The target is a thioredoxin family protein from Fulvivirga: MEKKIVSDEEFEKVINAHDKVMVKFSADWCGVCKRFAPIYNRLAAEEKYGHINFVEVSAEQAPKTRLKAGVYSLPFFATFEKGALKDKVTSDNKEKVIALLEEL

The starting binder is a nanobody (VHH): QVQLAETGGGLVQPGGARTLSCAASESIRSKAAAGWYRQAPGKPRELVAEISTDGEKPYGDSLKGRFTISRDNAANTVNLQMNNLAPEDTALYYCNAWPKEDDGGGFYWGQGTQVTVSS

Predicted starting complex, target first:
Amino acid sequence: MEKKIVSDEEFEKVINAHDKVMVKFSADWCGVCKRFAPIYNRLAAEEKYGHINFVEVSAEQAPKTRLKAGVYSLPFFATFEKGALKDKVTSDNKEKVIALLEEL
Amino acid sequence: QVQLAETGGGLVQPGGARTLSCAASESIRSKAAAGWYRQAPGKPRELVAEISTDGEKPYGDSLKGRFTISRDNAANTVNLQMNNLAPEDTALYYCNAWPKEDDGGGFYWGQGTQVTVSS
């Protein structure tokens, strides 16, 4: 599964093209986000989550997407199901992110 | 923590102009992205304009030209000039800023300032 940075212009197409989408919001200046990146990449590669489309959004470059998901801190994770926001969390804790995936 | 205070709201006649100002409790010029958003009753909050750290100024749909965002580093404010106001511009206008923090920081919102355009 290819993880991709998605822009404001692309985001609606992505969430409408896939039944289940996991989104990580991050920024280049966010040290915690960078430290979590390998964990996110490993989760995205797991076969058990092969039905979920994993994407990343640059929070600074995507104000409309940021607003749609209700981002208030980084790193921020949101799940979309059939084009609609399902759940979200701000956390650097792997278990909380897995909980979102297990409910999707 | 960063506190944001919006000023400049009020009652405006159609066709009128107004400048909203957002002051921060800490300097926002150093590296922060900052912007203006609005929410009309019964509607979701929407982007009005933002200044990103690379200098880009995305505007909400159909707002560029009437609305202009700018930053005043001396005053430590982010300002929104609104021209040719119409009743559909009636909303609570919020300032948003996110000073860069190593631990991920926070996205800060002001309390909002009401702009009412009455016919």
């Amino acid at each position: 599964m290819e993880k991709k940075i998605v822009s404001d212009e692309e985001f609606e197409k992505v969430i409408n093209a896939h039944d289940k989408v996991m989104v990580k919001f991050s920024a280049d200046w966010c040290g915690v986000c960078k430290r979590f990146a390998p964990i996110y990449n490993r989760l995205a590669a797991e076969e058990k989550y092969g039905h979920i489309n994993f994407v990343e959004v640059s929070a600074e470059q995507a104000p409309k997407t940021r607003l749609k998901a209700g981002v208030y801190s980084l790193p921020f994770f949101a799940t979309f199901e059939k084009g609609a926001l399902k759940d979200k969390v701000t956390s650097d804790n792997k278990e909380k992110v897995i909980a979102l995936l297990e409910e999707l | 923590q960063v506190q944001l205070a919006e000023t400049g709201g009020g009652l405006v006649q159609p066709g009128g102009a107004r400048t909203l100002s957002c002051a921060a409790s800490e300097s926002i010029r150093s590296k922060a992205a900052a912007g203006w958003y609005r929410q009309a009753p019964g509607k979701p909050r929407e982007l009005v304009a933002e200044i990103s750290t690379d200098g880009e100024k995305p505007y909400g749909d159909s707002l560029k030209g009437r609305f202009t965002i700018s930053r005043d580093n001396a005053a430590n404010t982010v300002n929104l000039q609104m021209n040719n106001l119409a009743p559909e511009d009636t909303a609570l206008y919020y300032c948003n800023a996110w000073p860069k923090e190593d631990d991920g920081g926070g996205f800060y919102w002001g309390q909002g300032t009401q702009v009412t355009v009455s016919s």

The site comprises the target's Trp29 to Arg35 stretch, the loop and helix from Ala59 to Leu67, and the loop from Val71 to Leu74. At the start, the binder's framework covers the helix, CDR2 meets target Glu60 and Arg66, and CDR3 reaches across to target Trp29 and Tyr72. Numbering runs sequentially along each chain and follows no antibody scheme.

All structures and binding outcomes here are computed predictions, and none comes from an assay. Each variant is built on and compared with the parent sequence, meaning the best design up to that point.

The first variant is T53S/F107L. Binder Thr53, in CDR2, hydrogen bonds to and rests against target Glu60, while Phe107, in CDR3, spreads over target Arg66 and Val71 to Leu74. For binding to the target, the pair is predicted to be beneficial, and it becomes the parent sequence. Ser53 keeps the hydrogen bonds, and Leu107 keeps only the packing and backbone hydrogen bond with target Tyr72. Binder Trp98 shifts from target Glu60 toward Val71, and binder Ala32 meets target Trp29 and Glu60. Smaller side chains may let their neighbours settle, though neither mutation can be credited alone.

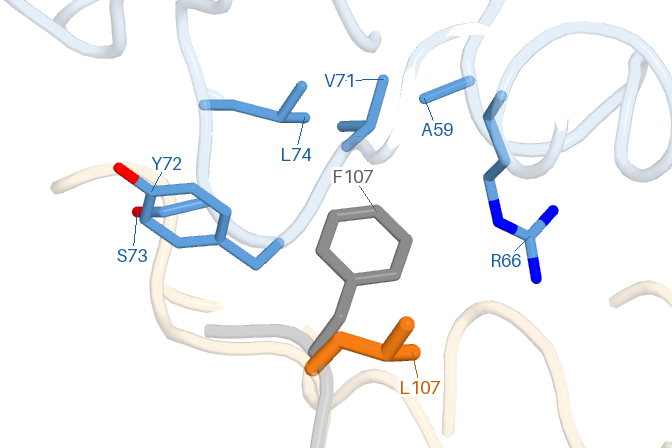
F107L beside target Arg66 and Val71 to Leu74, with the old side chain in gray, the new one in orange and target residues in blue. Each close-up shows one of several predicted models, with close polar atoms joined by dashes; some don't hold up in repeat predictions, and the text doesn't count them.

In D54Q/E101F, binder Asp54 starts with a hydrogen bond to target Gln61, and binder Glu101 only grazes target Trp29 and Cys30. The variant is predicted to engage the target about as strongly as the parent sequence, which stays in place. Gln54 loses the hydrogen bond and Phe101 remains peripheral, while binder Asp103 gains a salt bridge to target Arg35. Small gains and losses may cancel.

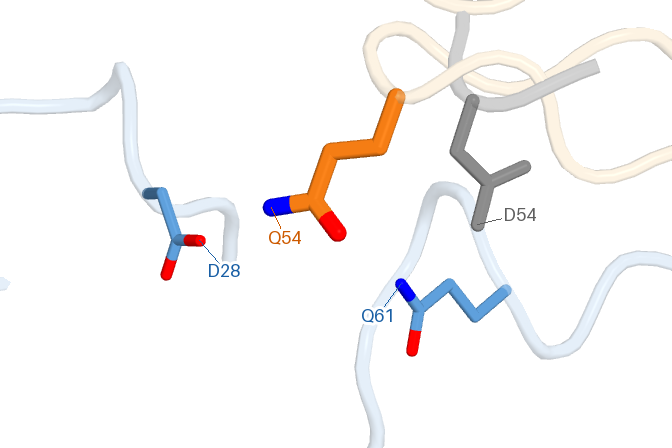
D54Q near target Asp28 and Gln61.

D102W/G105S alters the middle of CDR3. Binder Asp102 hydrogen bonds to the backbone of target Gly31 and Val32 and pairs with target Arg35, while the Gly105 backbone bonds to target Ser73. With these mutations, the binder is expected to bind far less avidly, and they are dropped. The model cannot place this variant reliably. Loss of the charge, the bulk of tryptophan or loss of glycine's flexibility could each unsettle the loop.

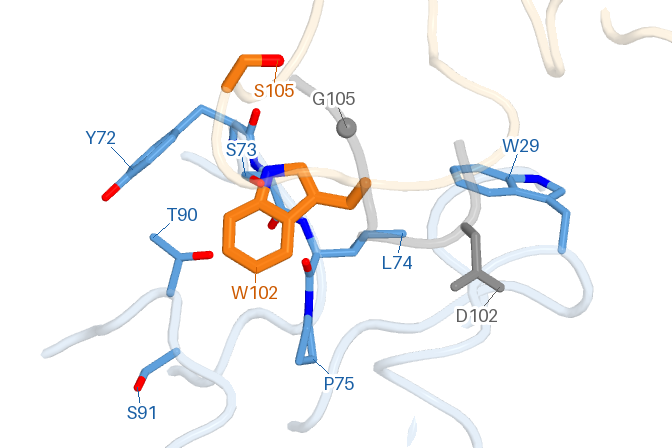
D102W/G105S laid onto the parent sequence's pose, near target Trp29, Tyr72, Ser73 and Leu74.

N96I/L107T changes both flanks of CDR3, where Asn96 lies just within reach of target Arg66 and Leu107 holds target Tyr72. The computed effect on binding is detrimental, so the parent sequence stands. No dependable bound structure emerges. Both new side chains branch close to the backbone, and threonine offers less nonpolar surface than leucine, but either explanation is conjecture.

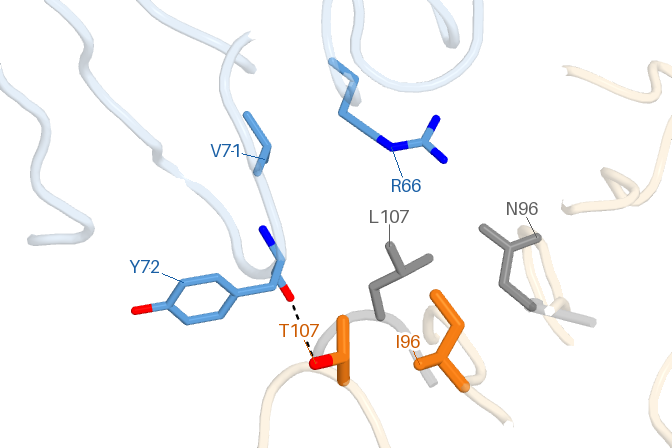
N96I/L107T with target Arg66, Val71 and Tyr72.

W98L/D103E replaces binder Trp98, which lies against target Trp29, Ala59, Arg66, Val71, Ser73 and Leu74, and binder Asp103, which skims target Val32 and Leu74. The variant is modelled as engaging the target more strongly than the parent sequence, and both mutations are carried forward. Leu98 sits on target Trp29, Ala59 and Glu60. Glu103 forms a salt bridge with target Arg35 and a backbone hydrogen bond with target Gly31. Binder Asn96 now hydrogen bonds to target Arg66, binder Leu107 leans on that arginine, and binder Gly105 pairs its backbone with target Leu74. Removing the large ring plausibly lets CDR3 seat more closely, while the longer acid reaches a positive partner.

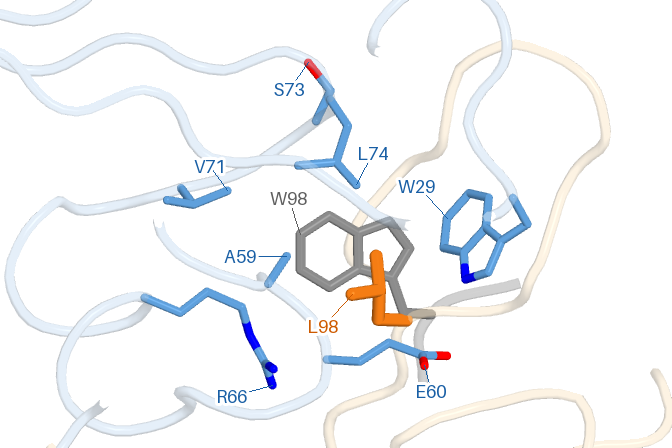
W98L among target Trp29, Ala59, Glu60, Arg66 and Leu74.

A33M/G104D enlarges two small binder residues. Ala33, in CDR1, brushes target Glu60, and Gly104 lightly meets target Trp29, Cys30, Val32 and Leu74. With this pair, predicted binding is far weaker, and neither mutation is kept. The binder's position becomes uncertain. Light contact need not mean spare room: methionine may crowd the interface, and aspartate would bring a charge into largely nonpolar surroundings.

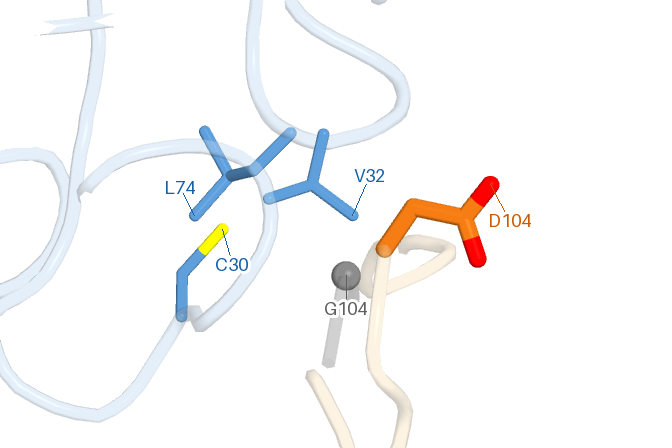
G104D near target Cys30, Val32 and Leu74.

In E50I/G105E, the outgoing binder Glu50 forms a salt bridge with target Arg66 and touches target Pro63, and binder Gly105 bonds to the backbone of target Leu74. For binding, the pair is predicted to be highly detrimental, and it is set aside. No trustworthy complex results. Isoleucine cannot balance the arginine's charge, and position 105 may have no room for a side chain, so either could be responsible.

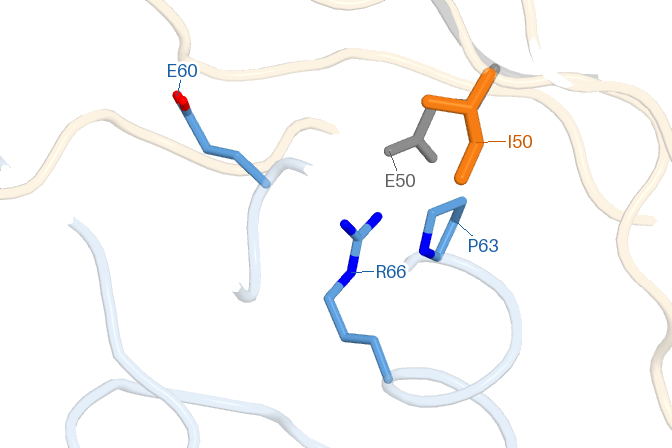
E50I laid onto the parent sequence's pose, with target Glu60, Pro63 and Arg66.

N96D/L107F acts around target Arg66, which hydrogen bonds to binder Asn96 and, with target Tyr72, supports binder Leu107. The variant is computed to engage the target less strongly than the parent sequence and is not adopted. Asp96 nevertheless makes a salt bridge to the arginine, and Phe107 adds contact with target Val71. These contacts do not explain the loss, though burying another acid where binder Glu50 already serves the arginine could be costly.

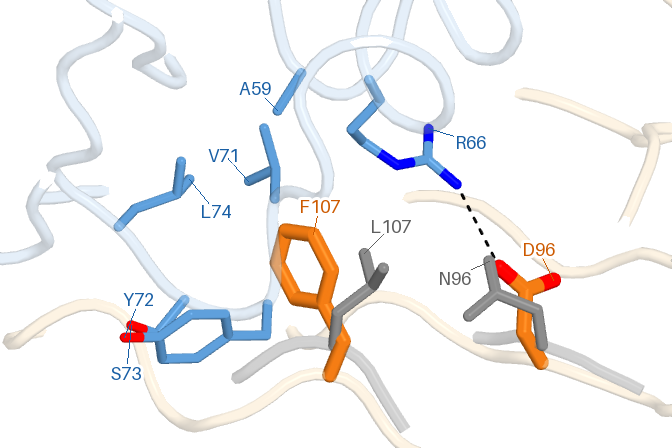
N96D/L107F with target Arg66, Val71 and Tyr72.

G105Y/L107Y puts tyrosines at binder positions whose backbones hydrogen bond to target Leu74 and Tyr72, respectively. With them, the binder is expected to bind less avidly, and the parent sequence is retained. Those backbone bonds disappear, Tyr105 hardly reaches the target, and Tyr107 rests only on target Arg66. The rings probably push CDR3 away from the target loop.

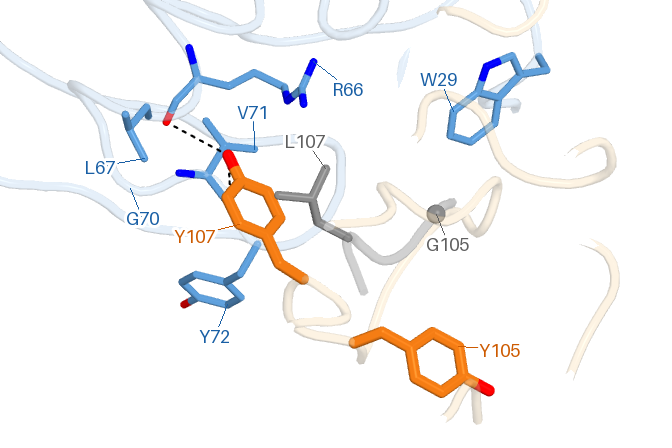
G105Y/L107Y near target Trp29, Arg66, Val71 and Tyr72.

A32V changes a CDR1 alanine that has no persistent target contact in the current parent sequence. The mutation is predicted to be detrimental to binding and is discarded. Val32 has no lasting contact either, so the interface offers no explanation. An effect on the shape of CDR1 is possible.

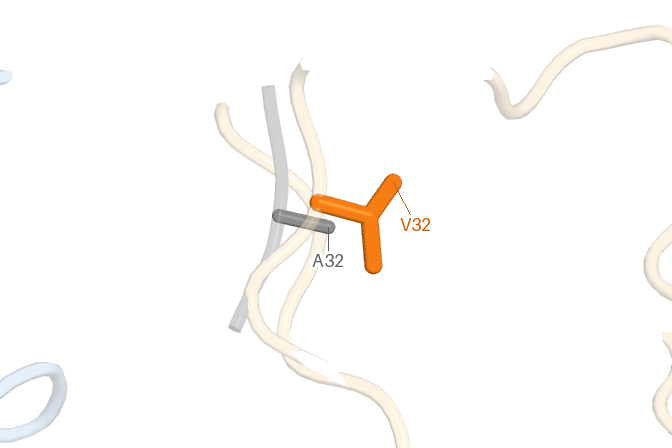
A32V, with no target residue close enough to be drawn.

R29S/K100R involves binder Arg29, a CDR1 residue without a stable target partner, and binder Lys100, which lies against target Trp29. The variant is predicted to engage the target more strongly and becomes the parent sequence. Arg100 stays on the tryptophan and adds a salt bridge to target Glu60, while Ser29 remains unengaged. Binder Ser53 gains packing with target Glu60, binder Leu98 reaches target Leu74, and binder Glu103 adds a backbone bond to target Val32. Arginine's long, flat-ended side chain seems suited to serving both a ring and an acid, although R29S may contribute indirectly.

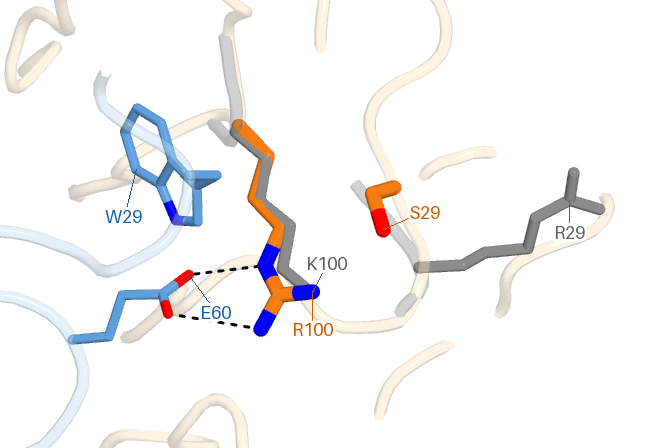
R29S/K100R, with target Trp29 and Glu60.

S53D/E103D replaces binder Ser53, which hydrogen bonds to target Glu60, and shortens binder Glu103, the partner of target Gly31, Val32 and Arg35. With these aspartates, the modelled binder holds the target less avidly, and they are left behind. Asp103 preserves the salt bridge and backbone bonds. Asp53 finds a hydrogen bond to target Gln61 but puts its negative charge beside target Glu60. That repulsion is the likelier cause, though it is not tested alone.

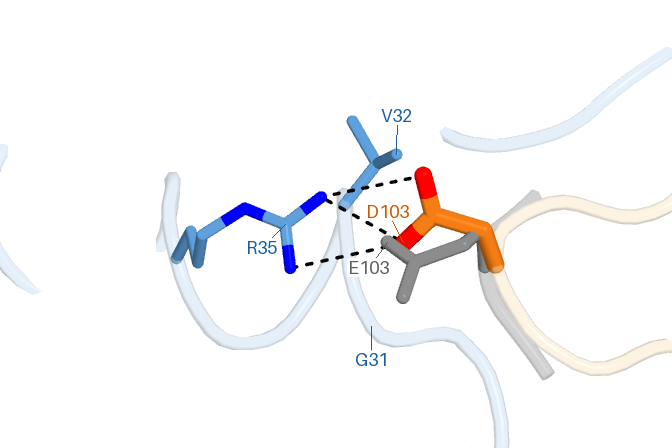
E103D with target Gly31, Val32 and Arg35.

R100Y exchanges the binder arginine that spans target Trp29 and Glu60 for an aromatic residue. Its computed effect on binding is strongly detrimental, so Arg100 stays. Tyr100 still touches the tryptophan, but the salt bridge is gone and binder Leu98 loses target Leu74. This single mutation suggests that packing at position 100 is not enough and that the positive charge matters.

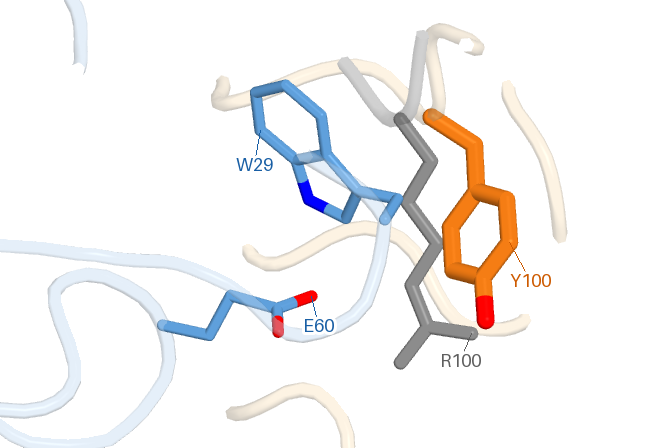
R100Y beside target Trp29 and Glu60.

A34I/L98W changes binder Ala34, which has no regular contact with the target, and binder Leu98, which touches target Trp29, Ala59, Glu60 and Leu74. The variant is predicted to engage the target far less strongly than the parent sequence and is rejected. Ile34 stays out of the interface. Trp98 spreads over more of the target, yet binder Glu103 loses its backbone bonds to target Gly31 and Val32, and binder Ser53 its packing with target Glu60. The ring may prop CDR3 away, or isoleucine may disturb the binder's own packing.

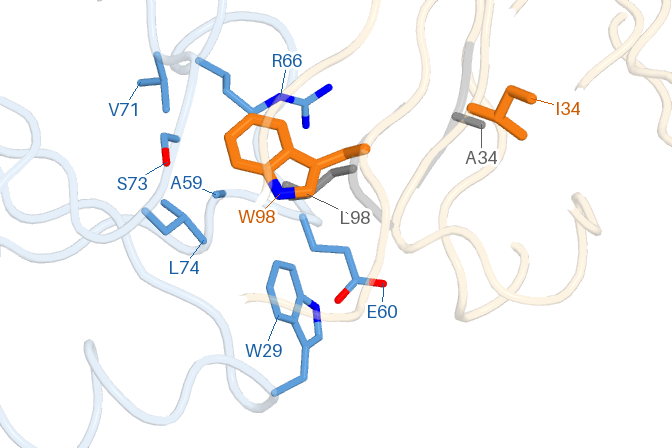
A34I/L98W with target Trp29, Ala59, Arg66 and Leu74.

N96H/L98Y introduces rings at binder Asn96, the hydrogen-bond partner of target Arg66, and at Leu98, between target Trp29 and Leu74. With both, the binder is expected to bind much less avidly, and the parent sequence is unchanged. The bound arrangement is too uncertain to read. Crowding near the target arginine is a reasonable guess.

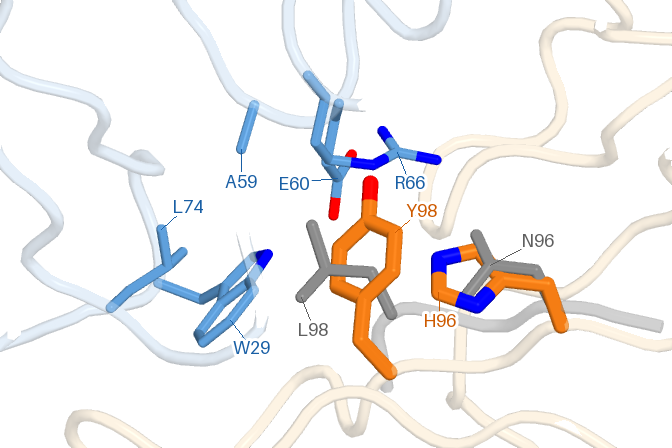
N96H/L98Y near target Trp29, Glu60, Arg66 and Leu74.

L98F changes only the binder leucine that meets target Trp29, Ala59, Glu60 and Leu74. For binding, it is predicted to be severely detrimental, and leucine is kept. Phe98 retains all those partners and adds target Arg66, while the backbone of binder Ala33 gains a hydrogen bond to target Glu60. The contacts alone do not account for the result. Together with the tryptophan and tyrosine variants, it suggests that a rigid aromatic ring fits this space less well than leucine.

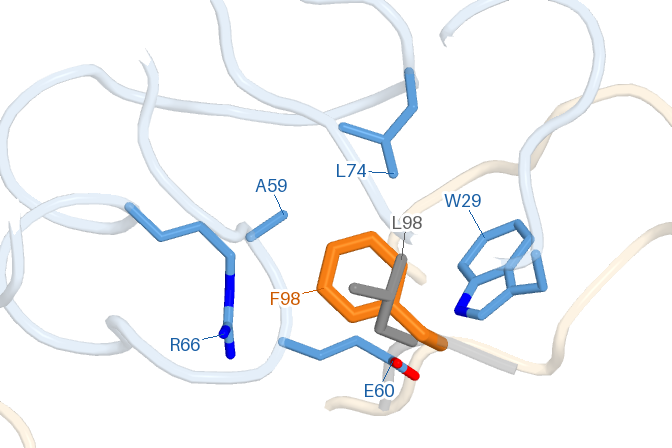
L98F among target Trp29, Ala59, Glu60, Arg66 and Leu74.

G106A adds a methyl group to a CDR3 glycine in faint contact with target Tyr72 and Ser73. The variant is computed to engage the target more strongly than the parent sequence and takes its place. Ala106 touches the same residues just as lightly, so no new contact explains the gain. Alanine may stiffen the loop between binder Gly105 and Leu107, whose backbones bond to the target.

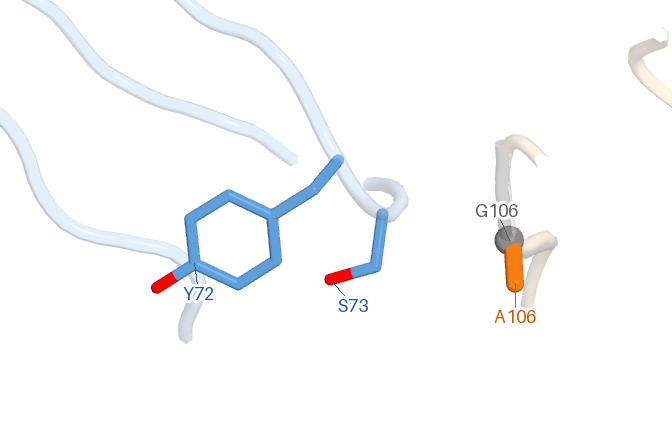
G106A next to target Tyr72 and Ser73.

P58K replaces a CDR2 proline that rests on target Pro63. With lysine there, the binder is predicted to bind less avidly, so the proline remains. Lys58 keeps that contact and adds a salt bridge to target Glu9 and a hydrogen bond to the backbone of target Gln61. However, binder Ser53 and Asp54 lose their packing with target Glu60 and Gln61. Proline may hold CDR2 in a shape worth more than the new polar contacts.

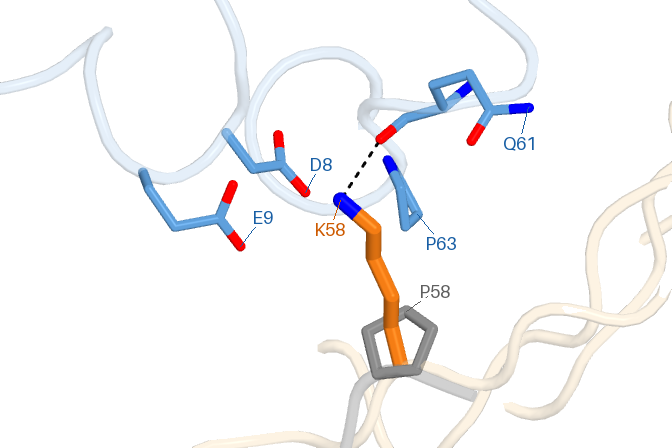
P58K with target Asp8, Glu9, Gln61 and Pro63.

The best design overall carries R29S/T53S/W98L/K100R/D103E/G106A/F107L. It is predicted to bind far better than the starting nanobody, and its interface is modelled with confidence.

Its sequence is: QVQLAETGGGLVQPGGARTLSCAASESISSKAAAGWYRQAPGKPRELVAEISSDGEKPYGDSLKGRFTISRDNAANTVNLQMNNLAPEDTALYYCNALPREDEGGALYWGQGTQVTVSS

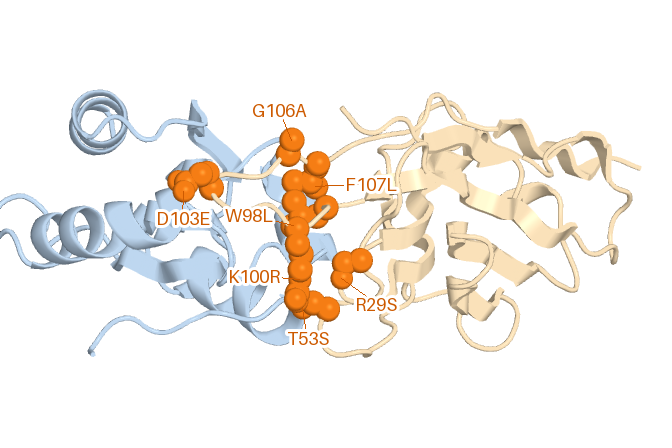
The whole final complex, with the target in pale blue, the binder in pale orange and the side chains that differ from the start as orange spheres.

The predictions favor a binder that matches the target's charges around a compact nonpolar centre. That centre is leucine at binder position 98, against target Trp29, Ala59 and Leu74, with leucine also preferred at 107, although 107 is only ever changed alongside another position. Around it, binder Arg100 serves target Trp29 and Glu60, binder Glu103 pairs with target Arg35, and binder Glu50 and neutral Asn96 hold target Arg66. A small, uncharged hydrogen-bond donor suits binder position 53.

The favored CDR3 also bonds through its backbone, from positions 102 and 103 to the target's Gly31 and Val32 segment, and from 105 and 107 to target Leu74 and Tyr72. Glycine at 104 and 105 and alanine at 106 appear to suit that shape, and binder Ala32 and Pro58 are worth keeping. In the framework, Tyr37, Arg45, Leu47 and Trp109 cover the target helix, and Asp61 pairs with target Lys64, though none of these is varied.

The predictions argue against aromatic rings at binder position 98 and tyrosine at 100. Less certainly, since the evidence comes from paired mutations, they disfavor an acid at 53 or 96, loss of the acid at 50 or 102, and larger residues at 33, 104 or 105. Added contacts are a poor guide on this target, and the modelled interface tends to do best when the CDR3 backbone stays seated.